# Mutations in an antibody Fv against a Micrococcales HPt domain protein

The surface covered by the binder was largely helical, a patch of hydrophobic side chains bordered by charged ones, with a short loop and the N-terminus alongside. It belonged to an HPt domain-containing protein from Micrococcales, and the sequence used may be only one domain of that protein.

Target sequence: MDTPQELAEAETYLIQVLERSNPPRDPGGYNVTAAARECHAIAGDCDLQRLGVDAVEEVLARHPAAD

Starting antibody Fv: VH: EVQLQQSGAELVKPGSSVKISCKTSGDTFTDSGINWVKQSHGKSLEWIGNIYPWLNFIRYNQKFKGKATLTVDKSSSTAYIQLNSLTSEDSAVYYCARLVLVYVEDYYFIMDYWGQGTTLTVSS VL: DIVMTQSPASLSASVGDTVTITCRASEFISKALTWYQQKQGGSPQLLVYAADNLADAVPSRFSGSGSGTQFSLKINRLQPEDFGTYYCQHTYGKTSAFGGGTKLEIK

This is the structural model for those sequences.
Amino acid sequence: MDTPQELAEAETYLIQVLERSNPPRDPGGYNVTAAARECHAIAGDCDLQRLGVDAVEEVLARHPAAD
Amino acid sequence: EVQLQQSGAELVKPGSSVKISCKTSGDTFTDSGINWVKQSHGKSLEWIGNIYPWLNFIRYNQKFKGKATLTVDKSSSTAYIQLNSLTSEDSAVYYCARLVLVYVEDYYFIMDYWGQGTTLTVSS
Amino acid sequence: DIVMTQSPASLSASVGDTVTITCRASEFISKALTWYQQKQGGSPQLLVYAADNLADAVPSRFSGSGSGTQFSLKINRLQPEDFGTYYCQHTYGKTSAFGGGTKLEIK
Repeated sequence: MDTPQELAEAETYLIQVLERSNPPRDPGGYNVTAAARECHAIAGDCDLQRLGVDAVEEVLARHPAAD
Repeated sequence: EVQLQQSGAELVKPGSSVKISCKTSGDTFTDSGINWVKQSHGKSLEWIGNIYPWLNFIRYNQKFKGKATLTVDKSSSTAYIQLNSLTSEDSAVYYCARLVLVYVEDYYFIMDYWGQGTTLTVSS
Repeated sequence: DIVMTQSPASLSASVGDTVTITCRASEFISKALTWYQQKQGGSPQLLVYAADNLADAVPSRFSGSGSGTQFSLKINRLQPEDFGTYYCQHTYGKTSAFGGGTKLEIK
């Protein structure tokens, strides 16, 4: 991530994916910052919608919140 | 140890298509991907695109959209590149390489294991 | 697209020499710069990632440096197995591109 704004936008998208899931999931259970950085590296783009919800969820599952 | 074994050399006519395979051993691709690279004689390496099987996500170099199609068969751990409408400019060595993400203050992708390459010759 | 300019294109050196190979990116790429070595008849092999991190089993006589647009690979005390072609690659953003390569030949 090159800018704090780009990272914040990516994090916001991931939070929306979690909150809009069925059942909704708590963003506090995830390291959303780390997941957003990984998604950005995979997509090569700050617009994480290109990955799709399923891919974003797979990445999130690899980033549980730290103890 | 991870190993990538590519299919053998191909000699084909202009206008045809070819499909090159890349069978991996020692990795089930639950957190890695496959990158494809073209090396022409007298030219540098060119990135074609990559596929992340565990995400069903594919990226292409815009130059190769329509020319190359990347697929994977997860059950056999085999990645494929299909090259269409071949011309002499497509003659090259094609490599597959394992793509992993490493964390060093941010995520970076690297190609840590490479196939042996597949020579494609397009001639009439 | 981000263009990588690698120099020199070729270099003759003797065993025991120290050499430096450079890559310049046409745009900012942070530390998203990787170095590969390709020996005659072989496939590229990973040497350095994230500009200055040595890959596993790479000898410490190799070192990478740089950030932003200017990057270097330094090889101290050249060994016979170090001769071959070296490539840089950026992995920044939507695309990836390689430098033109540096062929390192025995003098």

All structures and binding effects here were computed, and would need confirming by experiment. Numbering runs sequentially along each chain, without an antibody numbering scheme. Binder residues are marked heavy or light, and unmarked residues are the target's.

At the start, heavy Tyr52, Trp54, Leu55 and Phe57 of CDR-H2 covered Ile42, Leu51, Val59 and their neighbours. Heavy CDR-H3 lay against Arg37 and Glu38, while light CDR-L3 reached Asp2, Gly44 and Asp45. Each round mutated the best design so far, called the parent sequence.

## Round 1: heavy D31T and light G93S

Introduced into the parent sequence, heavy D31T and light G93S produced no net change in predicted binding. Heavy Thr31 traded the aspartate's salt bridge with Arg62 for a hydrogen bond involving backbone, and light Ser93 only grazed Gly44, as the glycine had. Heavy Leu101 gained contact with Ala41. The salt bridge therefore seemed replaceable, and the parent sequence stayed.

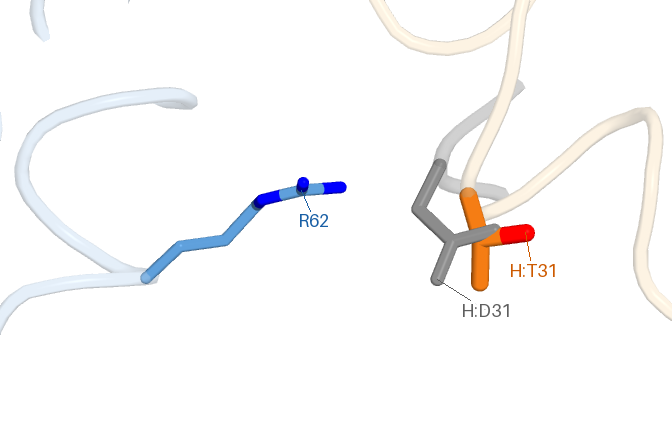
Heavy D31T beside Arg62, with the old side chain gray, the new one orange and target residues blue. Here and below, any dashes link polar atoms that lie close in one sampled model; the text counts only contacts that most of the models share.

## Round 2: heavy D31R and R59G

Relative to the parent sequence, heavy D31R with R59G was predicted to bind far worse, and no reliable complex emerged. The first mutation put a positive charge where an acid had paired with Arg62. The second removed a side chain that had hydrogen-bonded to the Ile42 backbone and rested on Ala43. Either could have been responsible.

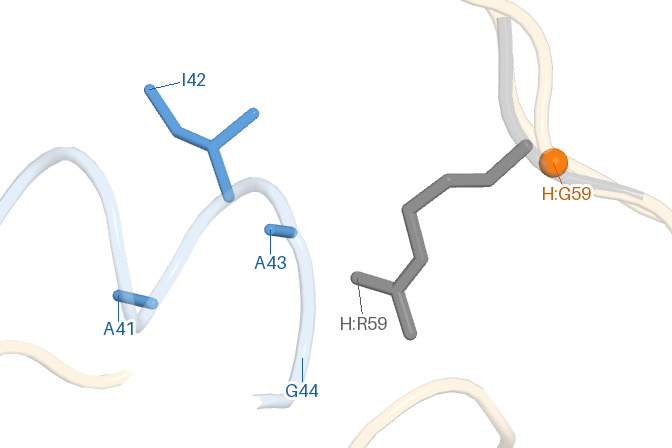
Heavy R59G with Ala41, Ile42, Ala43 and Gly44.

## Round 3: heavy D31Y and F57Y, light Y92R

Against the parent sequence, heavy D31Y and F57Y with light Y92R won on predicted binding, and all three were carried forward. Light Arg92 replaced the tyrosine's hydrogen bond to Asp2 with a salt bridge, and its long side chain also packed against and hydrogen-bonded to His40. Heavy Tyr31 leaned on Arg62 in place of pairing with its charge. Heavy Tyr57 kept Ile42 and Leu51 but lost Ala43, whose backbone gained a hydrogen bond from heavy Arg59. This round alone could not apportion the credit.

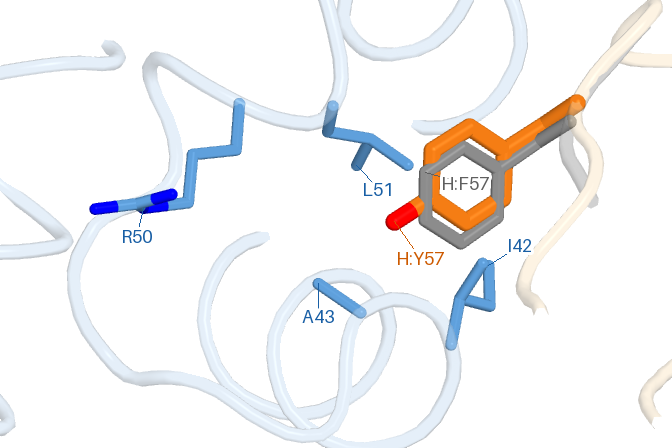
Heavy F57Y with Ile42, Ala43, Arg50 and Leu51.

## Round 4: heavy Y31D and W54Y, light R92Y

Upon heavy Y31D, heavy W54Y and light R92Y, the complex was predicted to form far less readily, with no dependable placement. Two mutations restored starting residues, giving up the salt bridge to Asp2. That cast suspicion on heavy Tyr54, whose smaller ring may have covered Glu58, Val59 and Arg62 less well than tryptophan.

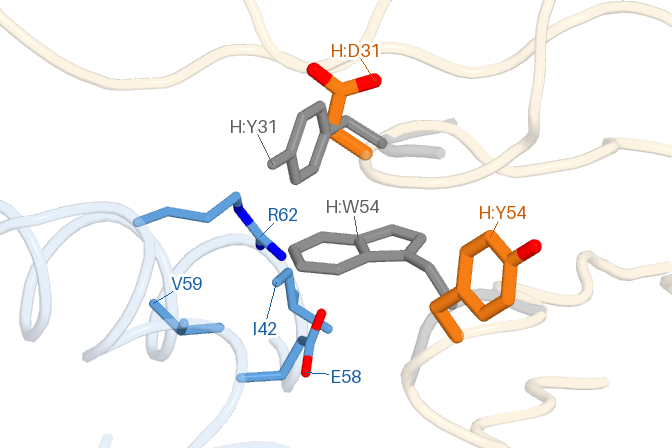
Heavy W54Y and Y31D with Ile42, Glu58, Val59 and Arg62.

## Round 5: heavy L55M and D106S, light F28N

The computation for heavy L55M, heavy D106S and light F28N gave much weaker binding and left the pose uncertain. Heavy Leu55 had nestled among Ile42, Ala55, Glu58 and Val59, and light Phe28 had lain against Asp2. Heavy Asp106 had held Arg37 by a salt bridge and the Met1 backbone by a hydrogen bond. Methionine preserved hydrophobicity, but serine could not preserve the charge pair.

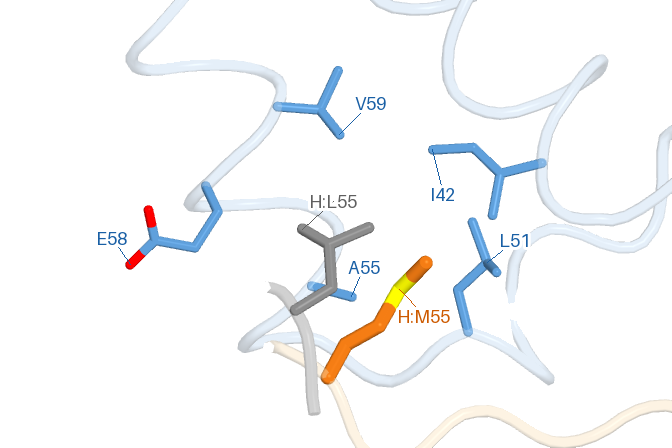
Heavy L55M with Ile42, Leu51, Ala55, Glu58 and Val59.

## Round 6: heavy L55Q and light R92I

Introduced together, heavy L55Q and light R92I produced a large predicted loss in binding, without a trustworthy pose. Glutamine brought a polar amide to a mostly hydrophobic site, while isoleucine offered neither charge for Asp2 nor a hydrogen bond for His40. Both mismatches plausibly contributed.

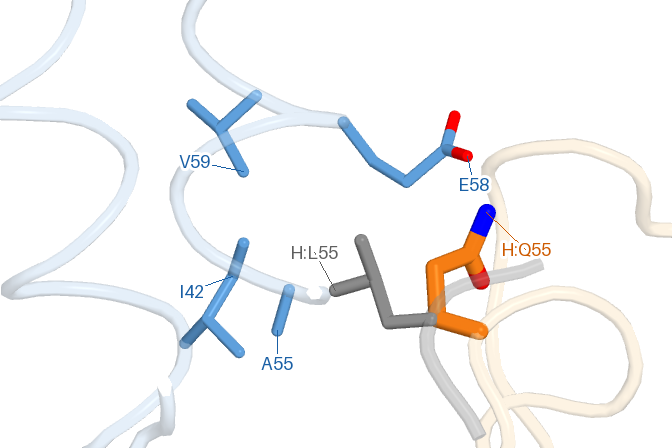
Heavy L55Q, laid onto the earlier design's pose, with Ile42, Ala55, Glu58 and Val59.

## Round 7: heavy L101K, light F28R and R92L

Relative to the parent sequence, heavy L101K with light F28R and R92L was expected to bind much worse, and could not be placed with confidence. Heavy Leu101 had packed against Glu38, Ala41 and Ile42, so lysine risked burying a charge despite the nearby acid. Moving the arginine from light position 92 to 28, also near Asp2, did not rescue the combination.

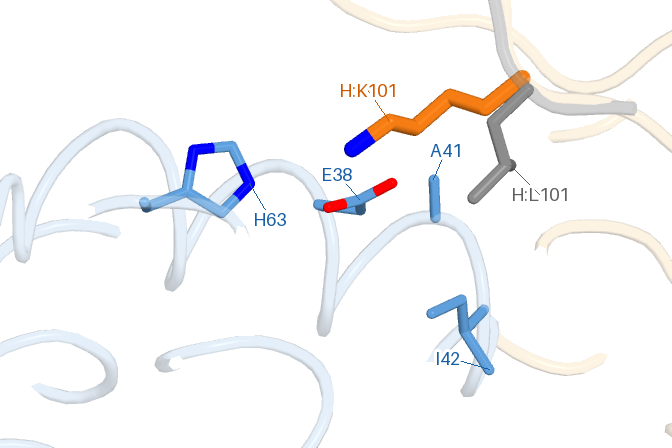
Heavy L101K, laid onto the earlier design's pose, with Glu38, Ala41, Ile42 and His63.

## Round 8: heavy Y31L and light F28G

Against the parent sequence, heavy Y31L with light F28G lost heavily on predicted binding, yielding no convincing complex. Aromatic rings were removed from beside Arg62 and Asp2. Since heavy position 31 had accepted small residues before, the light-chain glycine was the likelier cause, through lost packing or a looser loop.

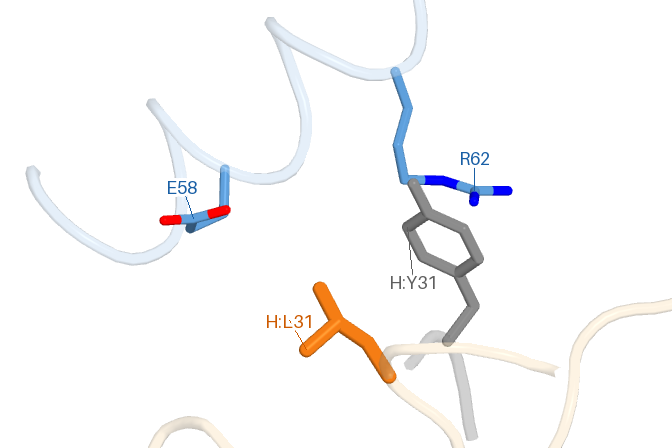
Heavy Y31L, laid onto the earlier design's pose, with Glu58 and Arg62.

## Round 9: heavy Y52G and L101I

Upon heavy Y52G and L101I, the modelled complex formed much less readily, and its arrangement was unresolved. Both original residues had touched Ile42. Glycine removed a whole ring and isoleucine branched closer to the backbone, so together they may have left Ile42 poorly enclosed.

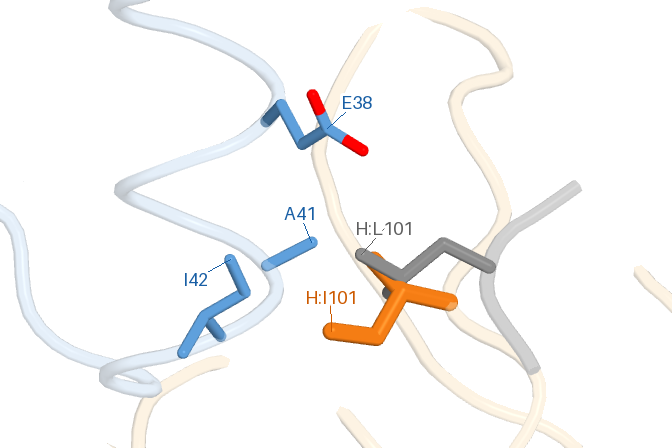
Heavy L101I, laid onto the earlier design's pose, with Glu38, Ala41 and Ile42.

## Round 10: heavy Y31D and Y57F

The computed result for heavy Y31D with Y57F was tighter binding, and this became the parent sequence. Heavy Phe57 regained Ala43 alongside Ile42 and Leu51, suggesting that this nonpolar patch suited a ring without a hydroxyl. Heavy Asp31 only brushed Arg62. Light Ser30 gained a hydrogen bond to Asp2, while light Lys94 lost its bonds to Gly44 and Asp45. Both mutations were reversions, leaving light Y92R as the sole difference from the start.

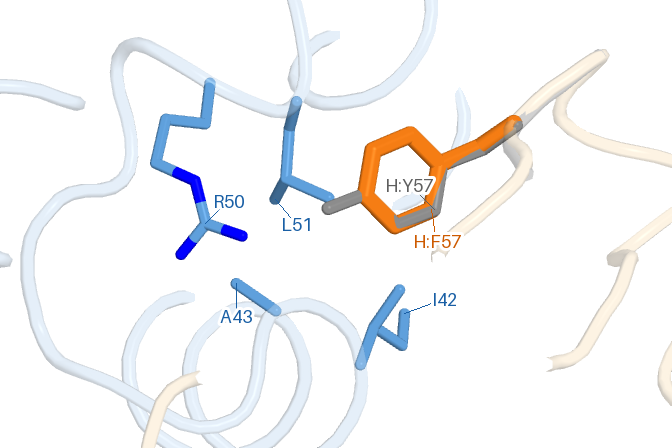
Heavy Y57F with Ile42, Ala43, Arg50 and Leu51.

## Round 11: heavy L55R and light R92D

Introduced into the new parent sequence, heavy L55R and light R92D produced a steep loss in predicted binding. The binder shifted to a different pose, with heavy Arg55 skimming Thr12 and Ile15, and light Asp92 near the like-charged Asp47. Charge in the hydrophobic site and an acid facing Asp2 probably both disfavored the original arrangement.

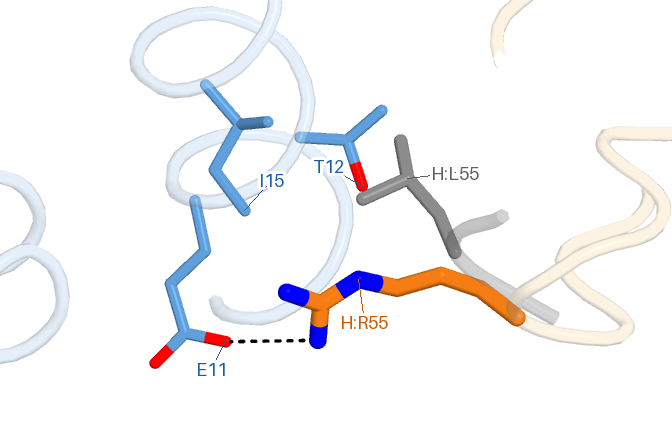
Heavy L55R, with the old binder laid onto the new pose, near Glu11, Thr12 and Ile15.

## Round 12: heavy T30I and L55Y, light R92A

Relative to the parent sequence, heavy T30I and L55Y with light R92A were predicted to bind far worse, and no credible pose was found. Heavy Thr30 had been marginal, just reaching Arg62. More likely, tyrosine crowded the leucine's site, alanine forfeited the Asp2 salt bridge and His40 contact, or both.

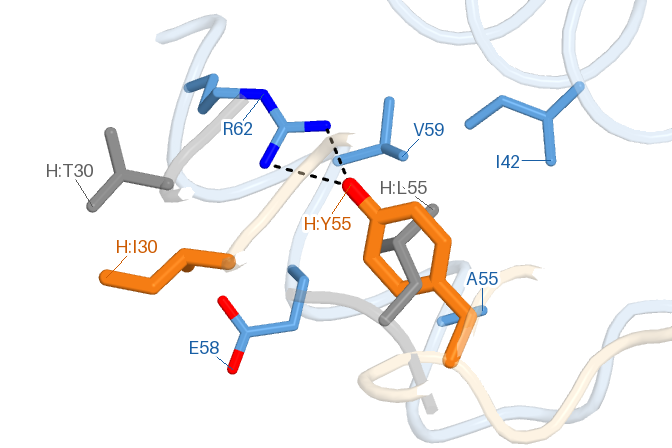
Heavy L55Y and T30I with Ile42, Ala55, Glu58, Val59 and Arg62.

## Round 13: heavy R59E, L101I and Y107W

Against the parent sequence, heavy R59E, L101I and Y107W lost by a wide predicted margin, with the binder's position left in doubt. Glutamate could not donate the arginine's hydrogen bonds to the Ile42 and Ala43 backbone. Isoleucine reshaped the side chain facing Ile42, and tryptophan added bulk where tyrosine had fitted against Arg37, Glu38 and His63. Their effects could not be separated.

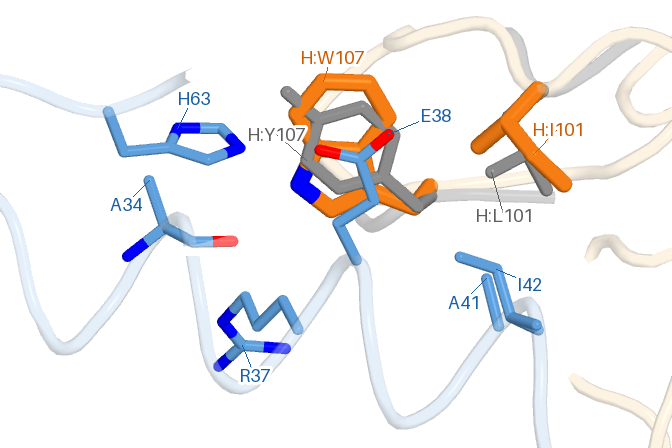
Heavy Y107W and L101I with Ala34, Arg37, Glu38, Ala41, Ile42 and His63.

## Round 14: heavy R59I, light R92K and K94T

Upon heavy R59I with light R92K and K94T, the complex was predicted to form less readily. Heavy Ile59 lost the backbone hydrogen bonds, and light Lys92 kept the Asp2 salt bridge but missed His40. Light Thr94 packed against Gly44 and Asp45 and bonded to the Gly44 backbone, but light Gly93 and Ser30 lost their hydrogen bonds to Gly44 and Asp2. The new contacts apparently did not cover the losses.

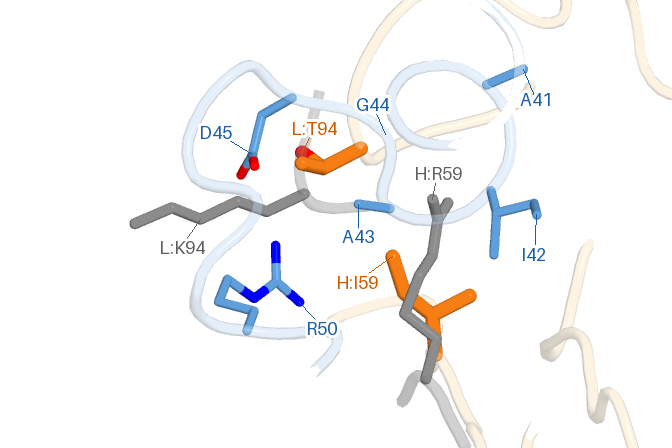
Heavy R59I and light K94T with Ala41, Ile42, Ala43, Gly44, Asp45 and Arg50.

## Round 15: heavy T30E and F57L, light F28D

Computed binding for heavy T30E and F57L with light F28D was much weaker. Heavy Leu57 kept only Leu51, and neither new acid made a lasting contact. Heavy Tyr52 lost Ile42, heavy Leu55 lost Val59, and heavy Asp106 exchanged its Met1 bond for an unfavorable approach to Asp2. Heavy Phe109 reached Ile42 and light Lys94 paired with Asp45 again, but these gains seemed too small to offset the loosened core.

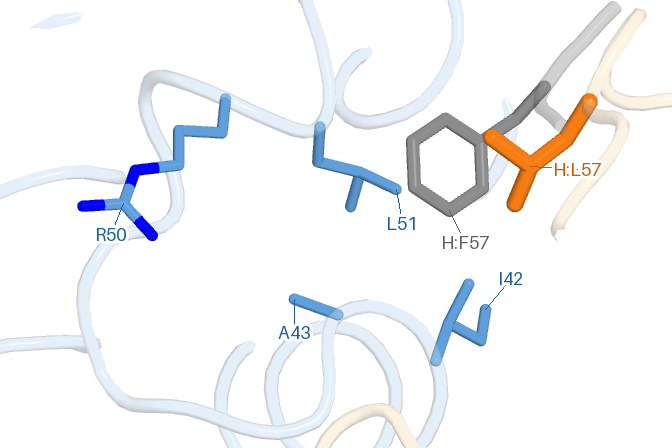
Heavy F57L with Ile42, Ala43, Arg50 and Leu51.

## Round 16: heavy L55I and L101V

Introduced into the parent sequence, heavy L55I and L101V produced a loss in predicted binding. Heavy Ile55 no longer reached Val59, and the shorter heavy Val101 made only glancing contact with Glu38, Ala41 and Ile42. Heavy Asp106 lost its Met1 bond and Arg37 packing, and light Ser30 its Asp2 bond. Hydrophobicity alone appeared insufficient without leucine's reach.

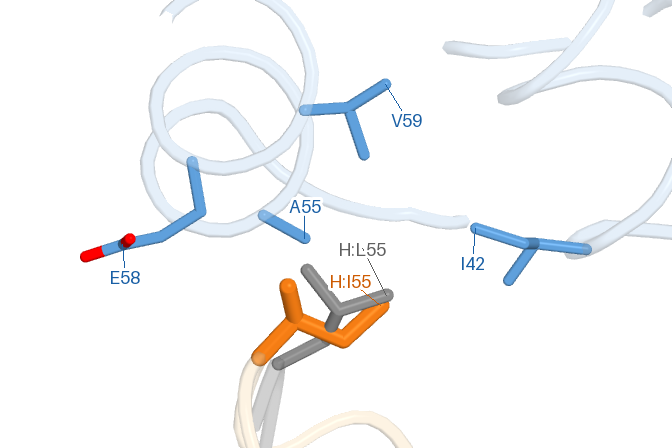
Heavy L55I with Ile42, Ala55, Glu58 and Val59.

## The resulting design

The best design came from round 10 and had a moderately confident modelled interface. It differed from the start only by light Y92R, which isolated that mutation as the source of the predicted gain.

Final sequence: VH: EVQLQQSGAELVKPGSSVKISCKTSGDTFTDSGINWVKQSHGKSLEWIGNIYPWLNFIRYNQKFKGKATLTVDKSSSTAYIQLNSLTSEDSAVYYCARLVLVYVEDYYFIMDYWGQGTTLTVSS VL: DIVMTQSPASLSASVGDTVTITCRASEFISKALTWYQQKQGGSPQLLVYAADNLADAVPSRFSGSGSGTQFSLKINRLQPEDFGTYYCQHTRGKTSAFGGGTKLEIK

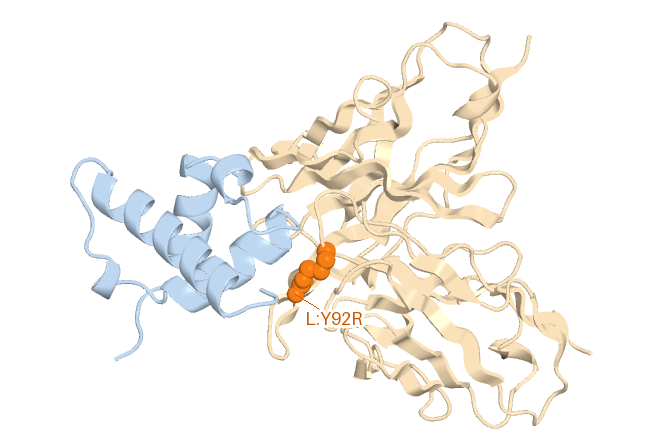
The whole final complex, with the target pale blue, the binder pale orange and the side chain that differs from the start as orange spheres.

## What the target wanted from a binder

The predictions favored a closely fitted hydrophobic surround for Ile42: aromatic rings at heavy 52 and 57, and leucines at heavy 55 and 101. Beside it, heavy Trp54 covered Glu58 and Arg62, and heavy Tyr107 covered Arg37, Glu38 and His63. At the rim they favored heavy Arg59 donating hydrogen bonds to the target backbone, heavy Asp106 pairing with Arg37, and light Phe28 against Asp2. The best-supported preference was arginine at light 92, positively charged for Asp2 and long enough to reach His40.

The predictions disfavored charged, polar or reshaped replacements for the two leucines, removal of the rings around Ile42, loss of heavy Arg59, and acids near Asp2. Heavy position 31 appeared more tolerant. Because every round combined mutations, these warnings remained inferences about individual positions.